Designing a minibinder against a YopX protein

The target is a YopX protein domain-containing protein from Paenibacillus.

Target sequence: MRKFRGKAIDHGKHHGKMVYGHLSEWESGSWIDCGTEQESEWVPVDPETVGQFIGIKDGTTDEEWCEDDILTPNPHAKNQELQVICYDIHQGRYKGVPLSAYELNAGNGGWTGFDIKSWQKRIGNVHENPELLAPKEGAEQHETD

Starting binder sequence: MEYKYYYDVEVELKKGKIKFIIFAEKKLTKEELPATVFKILEKFLSPKKLKQITLITPKRNKI

Co-folded model of the target and the binder:
Amino acid sequence: MRKFRGKAIDHGKHHGKMVYGHLSEWESGSWIDCGTEQESEWVPVDPETVGQFIGIKDGTTDEEWCEDDILTPNPHAKNQELQVICYDIHQGRYKGVPLSAYELNAGNGGWTGFDIKSWQKRIGNVHENPELLAPKEGAEQHETD
Amino acid sequence: MEYKYYYDVEVELKKGKIKFIIFAEKKLTKEELPATVFKILEKFLSPKKLKQITLITPKRNKI
Repeated sequence: MRKFRGKAIDHGKHHGKMVYGHLSEWESGSWIDCGTEQESEWVPVDPETVGQFIGIKDGTTDEEWCEDDILTPNPHAKNQELQVICYDIHQGRYKGVPLSAYELNAGNGGWTGFDIKSWQKRIGNVHENPELLAPKEGAEQHETD
Repeated sequence: MEYKYYYDVEVELKKGKIKFIIFAEKKLTKEELPATVFKILEKFLSPKKLKQITLITPKRNKI
């Protein structure tokens, strides 16, 4: 069963929170059923935040990772940039795309990614943690006293 | 035709609620139930009214 997440845009208890479940897309918008089989609960979500769970579990927490999650790299690799989970349309699989490549390729889903490993650490996602995508805040050219 | 299930569907909008019942001979699938519900809503509600829907809560009951 395919599982999705999205940021709720309802006017109730879910507003602004990520909800998880079955995705349906209709003229009225994108909807995620986050309820039970007997008592379904269809919540409208922002379509730009919709992402698919990719079937890889965090080796430490056992939590499943999702499209647009932000991962730490291999601590021994030369490239130490954070990585975004993106679908590579040319290879037909999800990859960890370094931030520099993610920003440069904006929506292209290029080939500049690494295989995702369960020992990497999920530290957020692009929708809830946009601050992780920005350059360092304290990197000023010159500081005046 | 002998119905075995019915779905109590509650639709919340910014102002007000809509309630209706769907009868079914078998449990509707995760594809069939939304298709049925949204077909009804799109037939009876304007596009503006559809955008005001904030929550849909279908509840299955056995007859």

Every structure and outcome here reflects how a computational model sees the interface, and none was measured in a laboratory.

1. What happens when p.Leu33Trp puts a larger side chain on the binder's first helix? The variant is a poorer predicted binder than the starting sequence, which remains the working design. Leu33 rests against the target's Trp42, and with tryptophan in its place the model cannot position the binder reliably. The double ring may be too bulky for the space that leucine occupies.

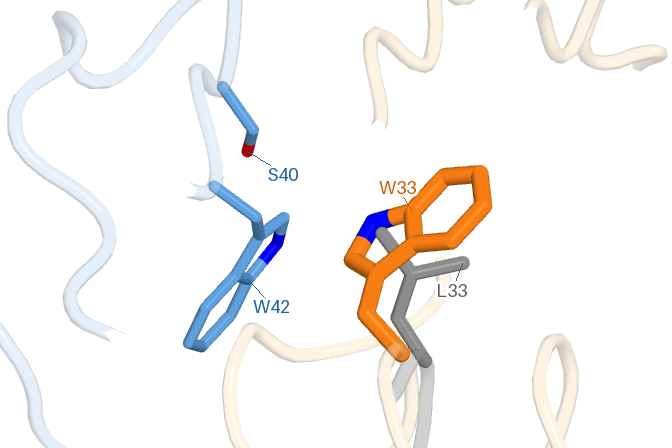
The p.Leu33Trp site, with the old side chain in gray, the new one in orange, and target Ser40 and Trp42 in blue. Throughout, dashed lines are the polar contacts of just the one model drawn; some don't hold up in repeat predictions, and the text doesn't count them.

2. How does tryptophan fare farther along that helix, in p.Glu42Trp? It underperforms in silico and is dropped. The binder's Glu42 lies near the like charge of target Glu27, but it also hydrogen-bonds to that residue's backbone. Tryptophan removes the charge, yet no dependable binding arrangement emerges. Losing the polar contact or adding bulk may cost more than relieving the repulsion gains.

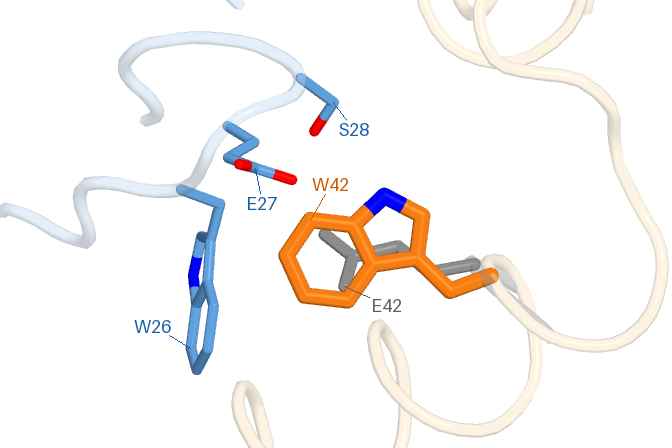
The p.Glu42Trp substitution beside target Trp26, Glu27 and Ser28.

3. What if p.Pro34Ala replaces a proline in the first helix? This is predicted to be helpful, and Ala34 enters the working design. Proline touches target Trp26 and Trp42, whereas alanine touches only Trp42. Elsewhere, binder Lys30 gains a salt bridge to target Asp33, and binder Arg60 trades its salt bridge with Glu37 for packing against Glu37's neighbour, Gln38. Alanine suits helices and may let this one settle more comfortably on the target.

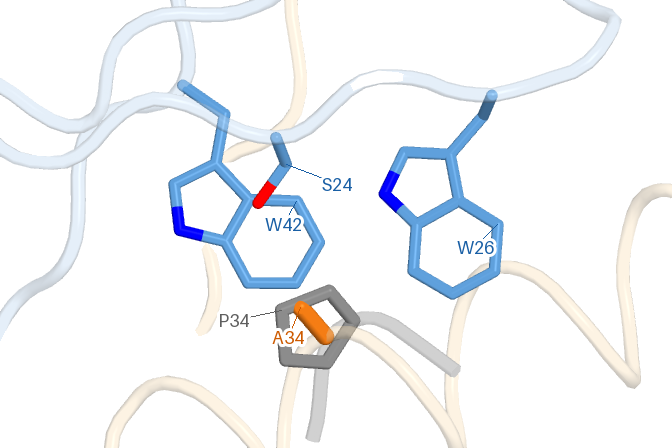
The p.Pro34Ala substitution with target Ser24, Trp26 and Trp42.

4. On the binder's third strand, what does p.Lys59Leu do? It makes the design far less likely to bind, by the model, so lysine stays. Lys59 lies against target Glu39 and forms a salt bridge with it. Leucine cannot pair with a charge, and the variant's placement becomes uncertain. The missing salt bridge may contribute in this sequence, although the contacts cannot establish that.

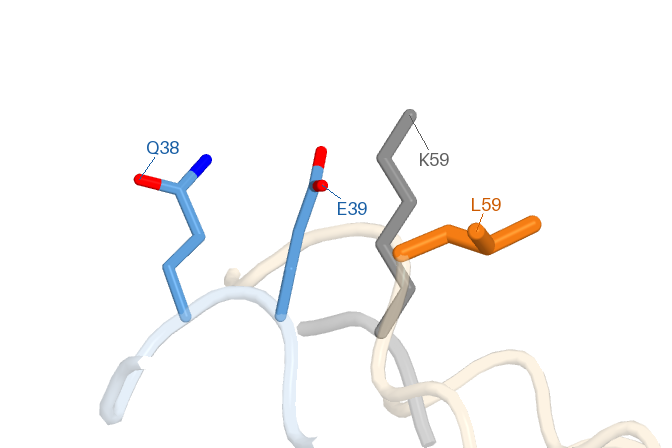
The p.Lys59Leu variant laid onto the earlier design's pose, near target Gln38 and Glu39.

5. What comes of combining p.Glu42Gln, p.Pro47Ala, p.Leu55Met and p.Ile56Leu? The variant is far inferior by the score and is set aside. In the working design, Glu42 sits near target Glu27, while Pro47, in the second helix, has no lasting target contact. On the third strand, Leu55 touches target Val43, and Ile56 nestles against target Trp31 and Trp42 while pairing with the latter's backbone. The model finds no convincing fit for the variant. Isoleucine's branching favors strands, so its loss is one suspect, but the substitutions cannot be judged separately.

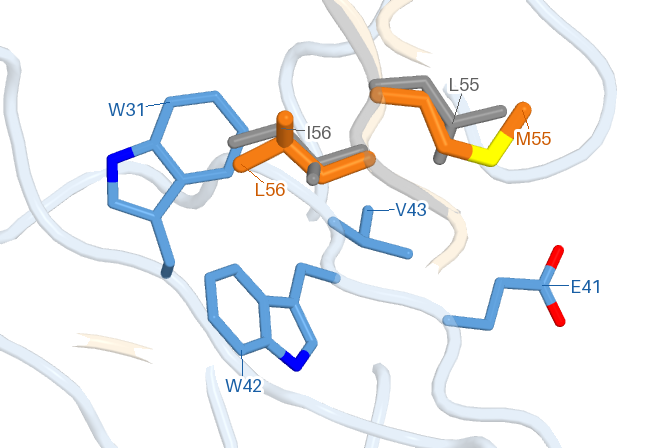
The p.Ile56Leu and p.Leu55Met substitutions with target Trp31, Glu41, Trp42 and Val43.

6. And if p.Pro58Glu changes the proline in that strand? The result is a far better predicted binder and becomes the working design. Glu58 keeps proline's backbone hydrogen bond to target Ser40 and its packing against Ser40 and Trp42, then adds a hydrogen bond to Trp42. Binder Glu42 now leans on target Glu27, although Leu33 and Val37 lose touch with target Trp42, and Lys59 loosens from target Glu39. The new bond could matter, but so could simply removing proline, which lacks a backbone NH and fits strands poorly.

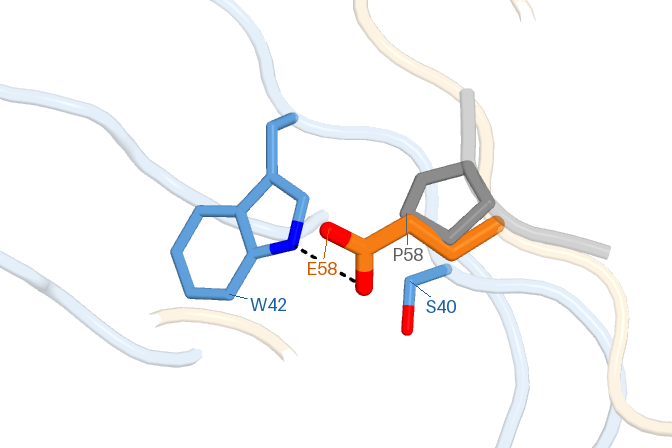
The p.Pro58Glu substitution next to target Ser40 and Trp42.

7. Where do p.Ala34Arg, p.Gln52Glu, p.Glu58Val and p.Arg60Glu lead together? They perform about the same in silico, and none is kept. Arg34 retains contact with target Trp42 and reaches farther, hydrogen-bonding to His22 and forming a salt bridge with Asp33. Binder Lys30 gives up those two partners and bonds to the backbone of target Thr36 and Glu37. Val58 keeps the backbone pairing but loses the hydrogen bond to Trp42 and the packing on Ser40. Glu60 retains only its backbone pairing with target Gln38, and binder position 52 has no stable contact either way. Gains and losses may cancel.

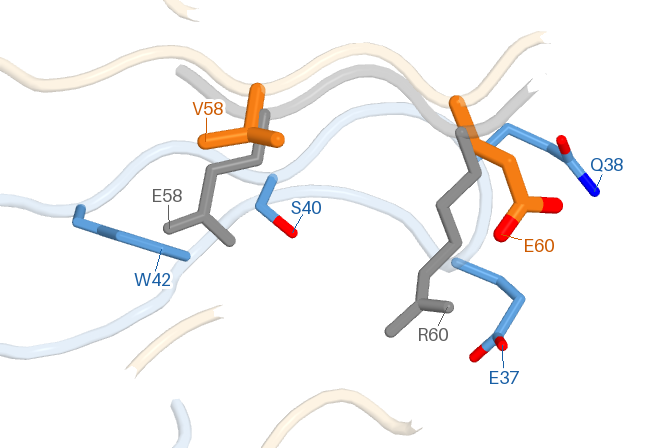
The p.Glu58Val and p.Arg60Glu substitutions with target Glu37, Gln38, Ser40 and Trp42.

8. With glutamate now next door, how does p.Lys59Leu behave? It is predicted to be very harmful and is again left out. Here Lys59 only grazes target Gln38 and Glu39, yet leucine still leaves the model unsure where the binder sits. The direct contacts do not explain so large a drop.

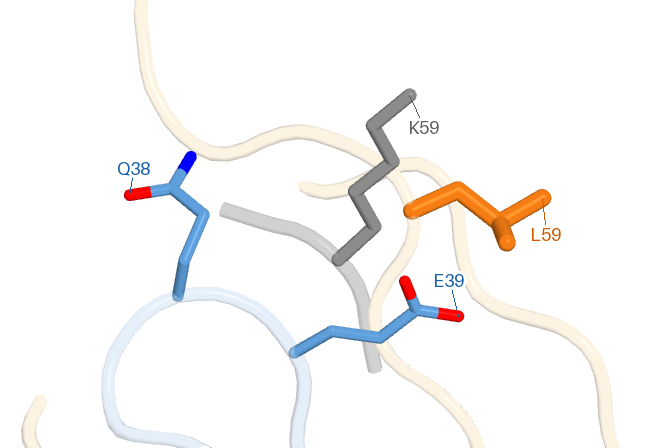
The p.Lys59Leu variant superimposed on the earlier design's pose, with target Gln38 and Glu39.

9. What happens when p.Glu58Ile exchanges an acid for a branched hydrophobic residue? The variant is about as likely to bind, by the model, and Glu58 stays. Isoleucine preserves the backbone bond to target Ser40 and the packing on Ser40 and Trp42, without the hydrogen bond to Trp42. Binder Leu55 shifts from target Glu41 to Val43, Lys59 regains target Glu39, and Glu42 loses its bond and packing with target Glu27. This suggests that the earlier gain at position 58 owes more to removing proline than to glutamate's extra bond.

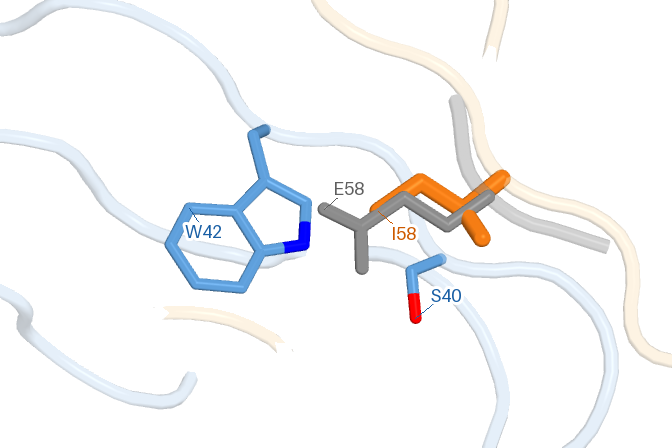
The p.Glu58Ile substitution beside target Ser40 and Trp42.

10. Back on the first helix, what is the effect of p.Ala35Met? It is predicted to be harmless but brings no advantage, so the working design stands. Both alanine and methionine touch target Trp26, and the longer chain finds no new partner. Binder Lys30 exchanges its contact with target His22 for a bond to the backbone of Thr36. Extra size at position 35 appears to be accommodated without being needed.

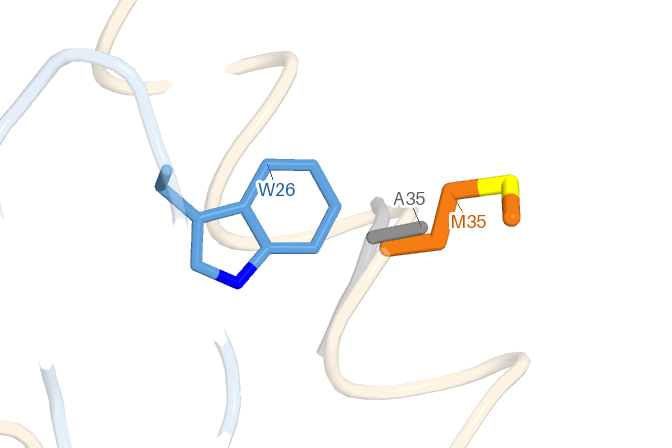
The p.Ala35Met substitution next to target Trp26.

11. How about p.Lys30Gly, p.Gln52Phe, p.Thr57Lys and p.Glu58Met at once? This variant is a far poorer predicted binder and is discarded. Lys30 packs against target His22 and pairs with Asp33, whereas glycine merely brushes target Trp42. Phe52 finds no stable partner, Lys57 touches target Glu41 as threonine does, and Met58 makes the same contacts as isoleucine there. Binder Glu42 loses its hold on target Glu27, while the third strand gains contacts, including a salt bridge from Arg60 to target Glu37. Glycine is a plausible cause, since it removes a salt bridge and can destabilize a helix, but no variant isolates it.

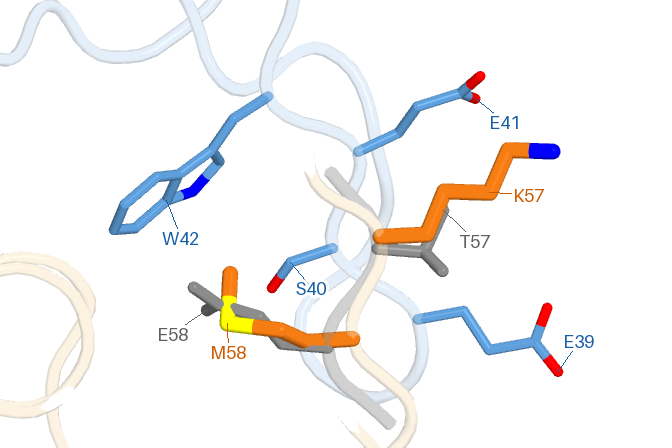
The p.Glu58Met and p.Thr57Lys substitutions with target Glu39, Ser40, Glu41 and Trp42.

12. What should we expect from p.Lys15Arg, p.Ala35Lys, p.Glu58Ala and p.Lys59Leu? The combination outperforms the working design in silico, and all four substitutions are carried forward. Binder position 15, in a loop, has no lasting target contact before or after. Lys35 takes over alanine's contact with target Trp26. Ala58 keeps the backbone bond to target Ser40 and the packing on Trp42, while shedding glutamate's other contacts. Leu59 now lies against target Gln38 and Glu39. Binder Leu33 and Val37 return to Trp42, and Lys30 bonds to the backbone of target Thr36. Leucine's effect at position 59 evidently depends on context: perhaps the small neighbouring alanine lets the strand settle differently, though no single substitution can claim the gain.

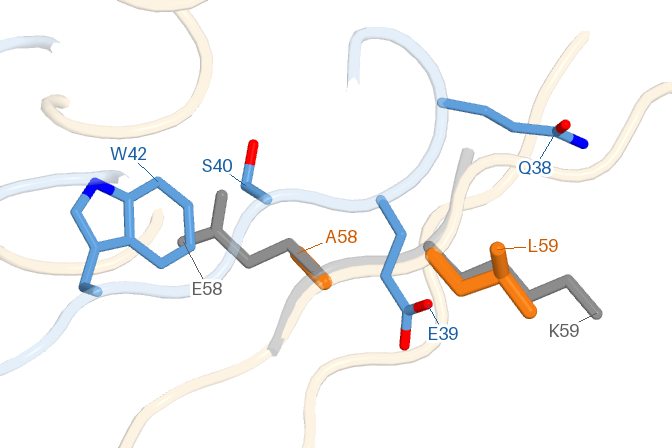
The p.Glu58Ala and p.Lys59Leu substitutions with target Gln38, Glu39, Ser40 and Trp42.

13. What does p.Ile22Val do in the binder's second strand? The variant is roughly level by the score, and isoleucine is retained. Neither residue makes a persistent contact with the target. Valine is one carbon smaller and similarly branched, so it probably supports the strand in much the same way.

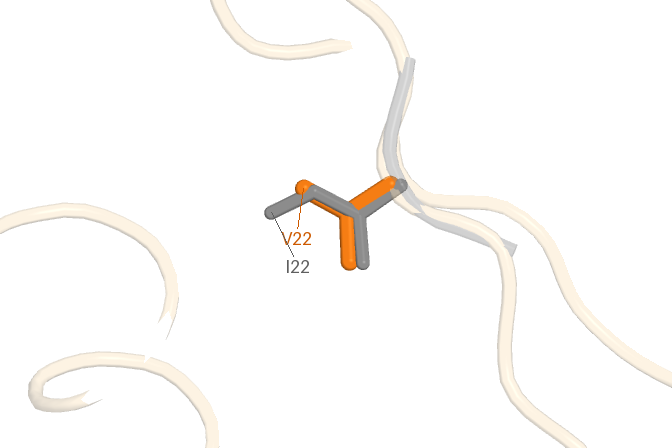
The p.Ile22Val site, with no target residue close enough to be drawn.

14. What follows when p.Lys39Gly removes a side chain from the first helix? Predicted binding is essentially unchanged, and so the working design keeps lysine. Lys39 only skims target Trp26, and glycine makes no regular contact. There seems to be little to lose at this edge of the interface.

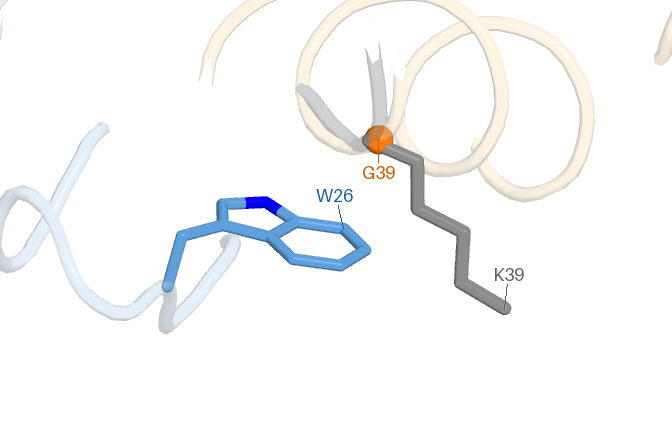
The p.Lys39Gly substitution near target Trp26.

15. How does the third strand respond to p.Leu59Met? The variant is a comparable predicted binder and is not adopted. Methionine lies against target Gln38 and Glu39 just as leucine does. In this sequence, a flexible hydrophobic chain appears to serve as well as a branched one.

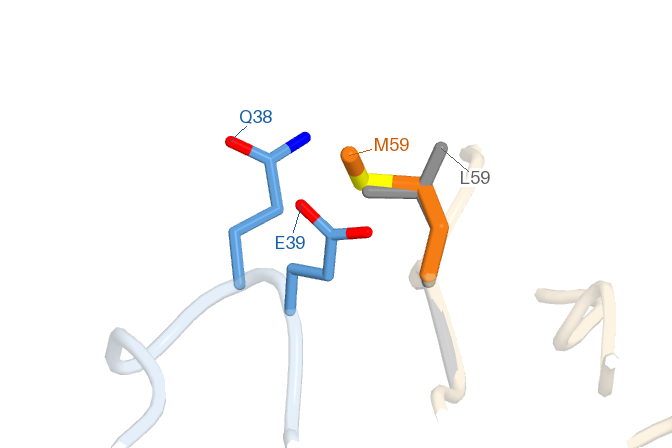
The p.Leu59Met substitution beside target Gln38 and Glu39.

16. What if p.Lys39Leu puts a hydrophobic residue on the first helix? It makes little difference in silico, and Lys39 stays. Leucine packs against target Trp26, which lysine hardly reaches. Since lysine, glycine and leucine all fare alike, this added contact probably counts for little.

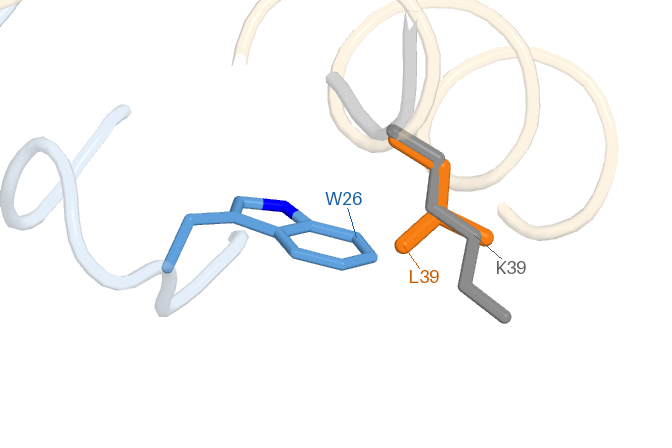
The p.Lys39Leu substitution with target Trp26.

The best design overall is variant 12, a far better predicted binder than the start, with a confidently modelled interface. Relative to the starting sequence, it carries p.Lys15Arg, p.Pro34Ala, p.Ala35Lys, p.Pro58Ala and p.Lys59Leu.

Final binder sequence: MEYKYYYDVEVELKRGKIKFIIFAEKKLTKEELAKTVFKILEKFLSPKKLKQITLITALRNKI

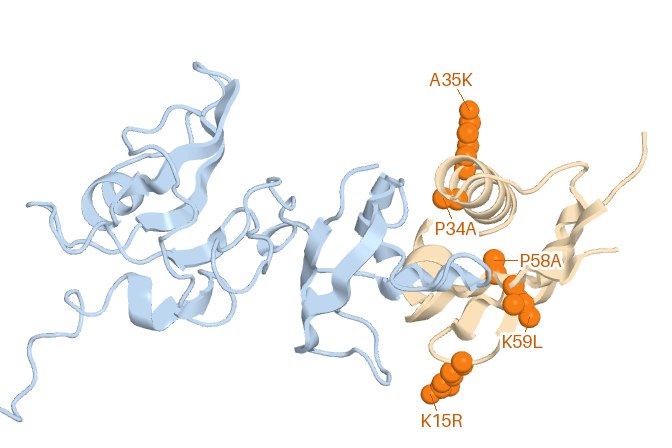
The whole final complex, with the target in pale blue, the binder in pale orange, and side chains that differ from the start as orange spheres.

So what does this target want from a binder? The predictions favor covering its Trp26, Trp31 and Trp42 with hydrophobic side chains, supplied by binder Leu33, Ala34, Val37, Phe38, Ile53 and Ile56. They also favor a strand whose positions 56, 58 and 60 pair with the backbone of target Trp42, Ser40 and Gln38. Around this core, binder Lys30 and Arg60 offer positive charges to target Asp33 and Glu37, while binder Glu42 hydrogen-bonds to the backbone of target Glu27 and Ser28.

Binder positions 35, 39 and 58 accept varied side chains. The predictions disfavor proline at 34 and especially 58, tryptophan at 33 or 42, and possibly glycine at 30. Leucine or methionine at 59 suits the final sequence, but leucine introduced alone is predicted to be very harmful in both earlier settings, so that position is best judged together with the rest of the design.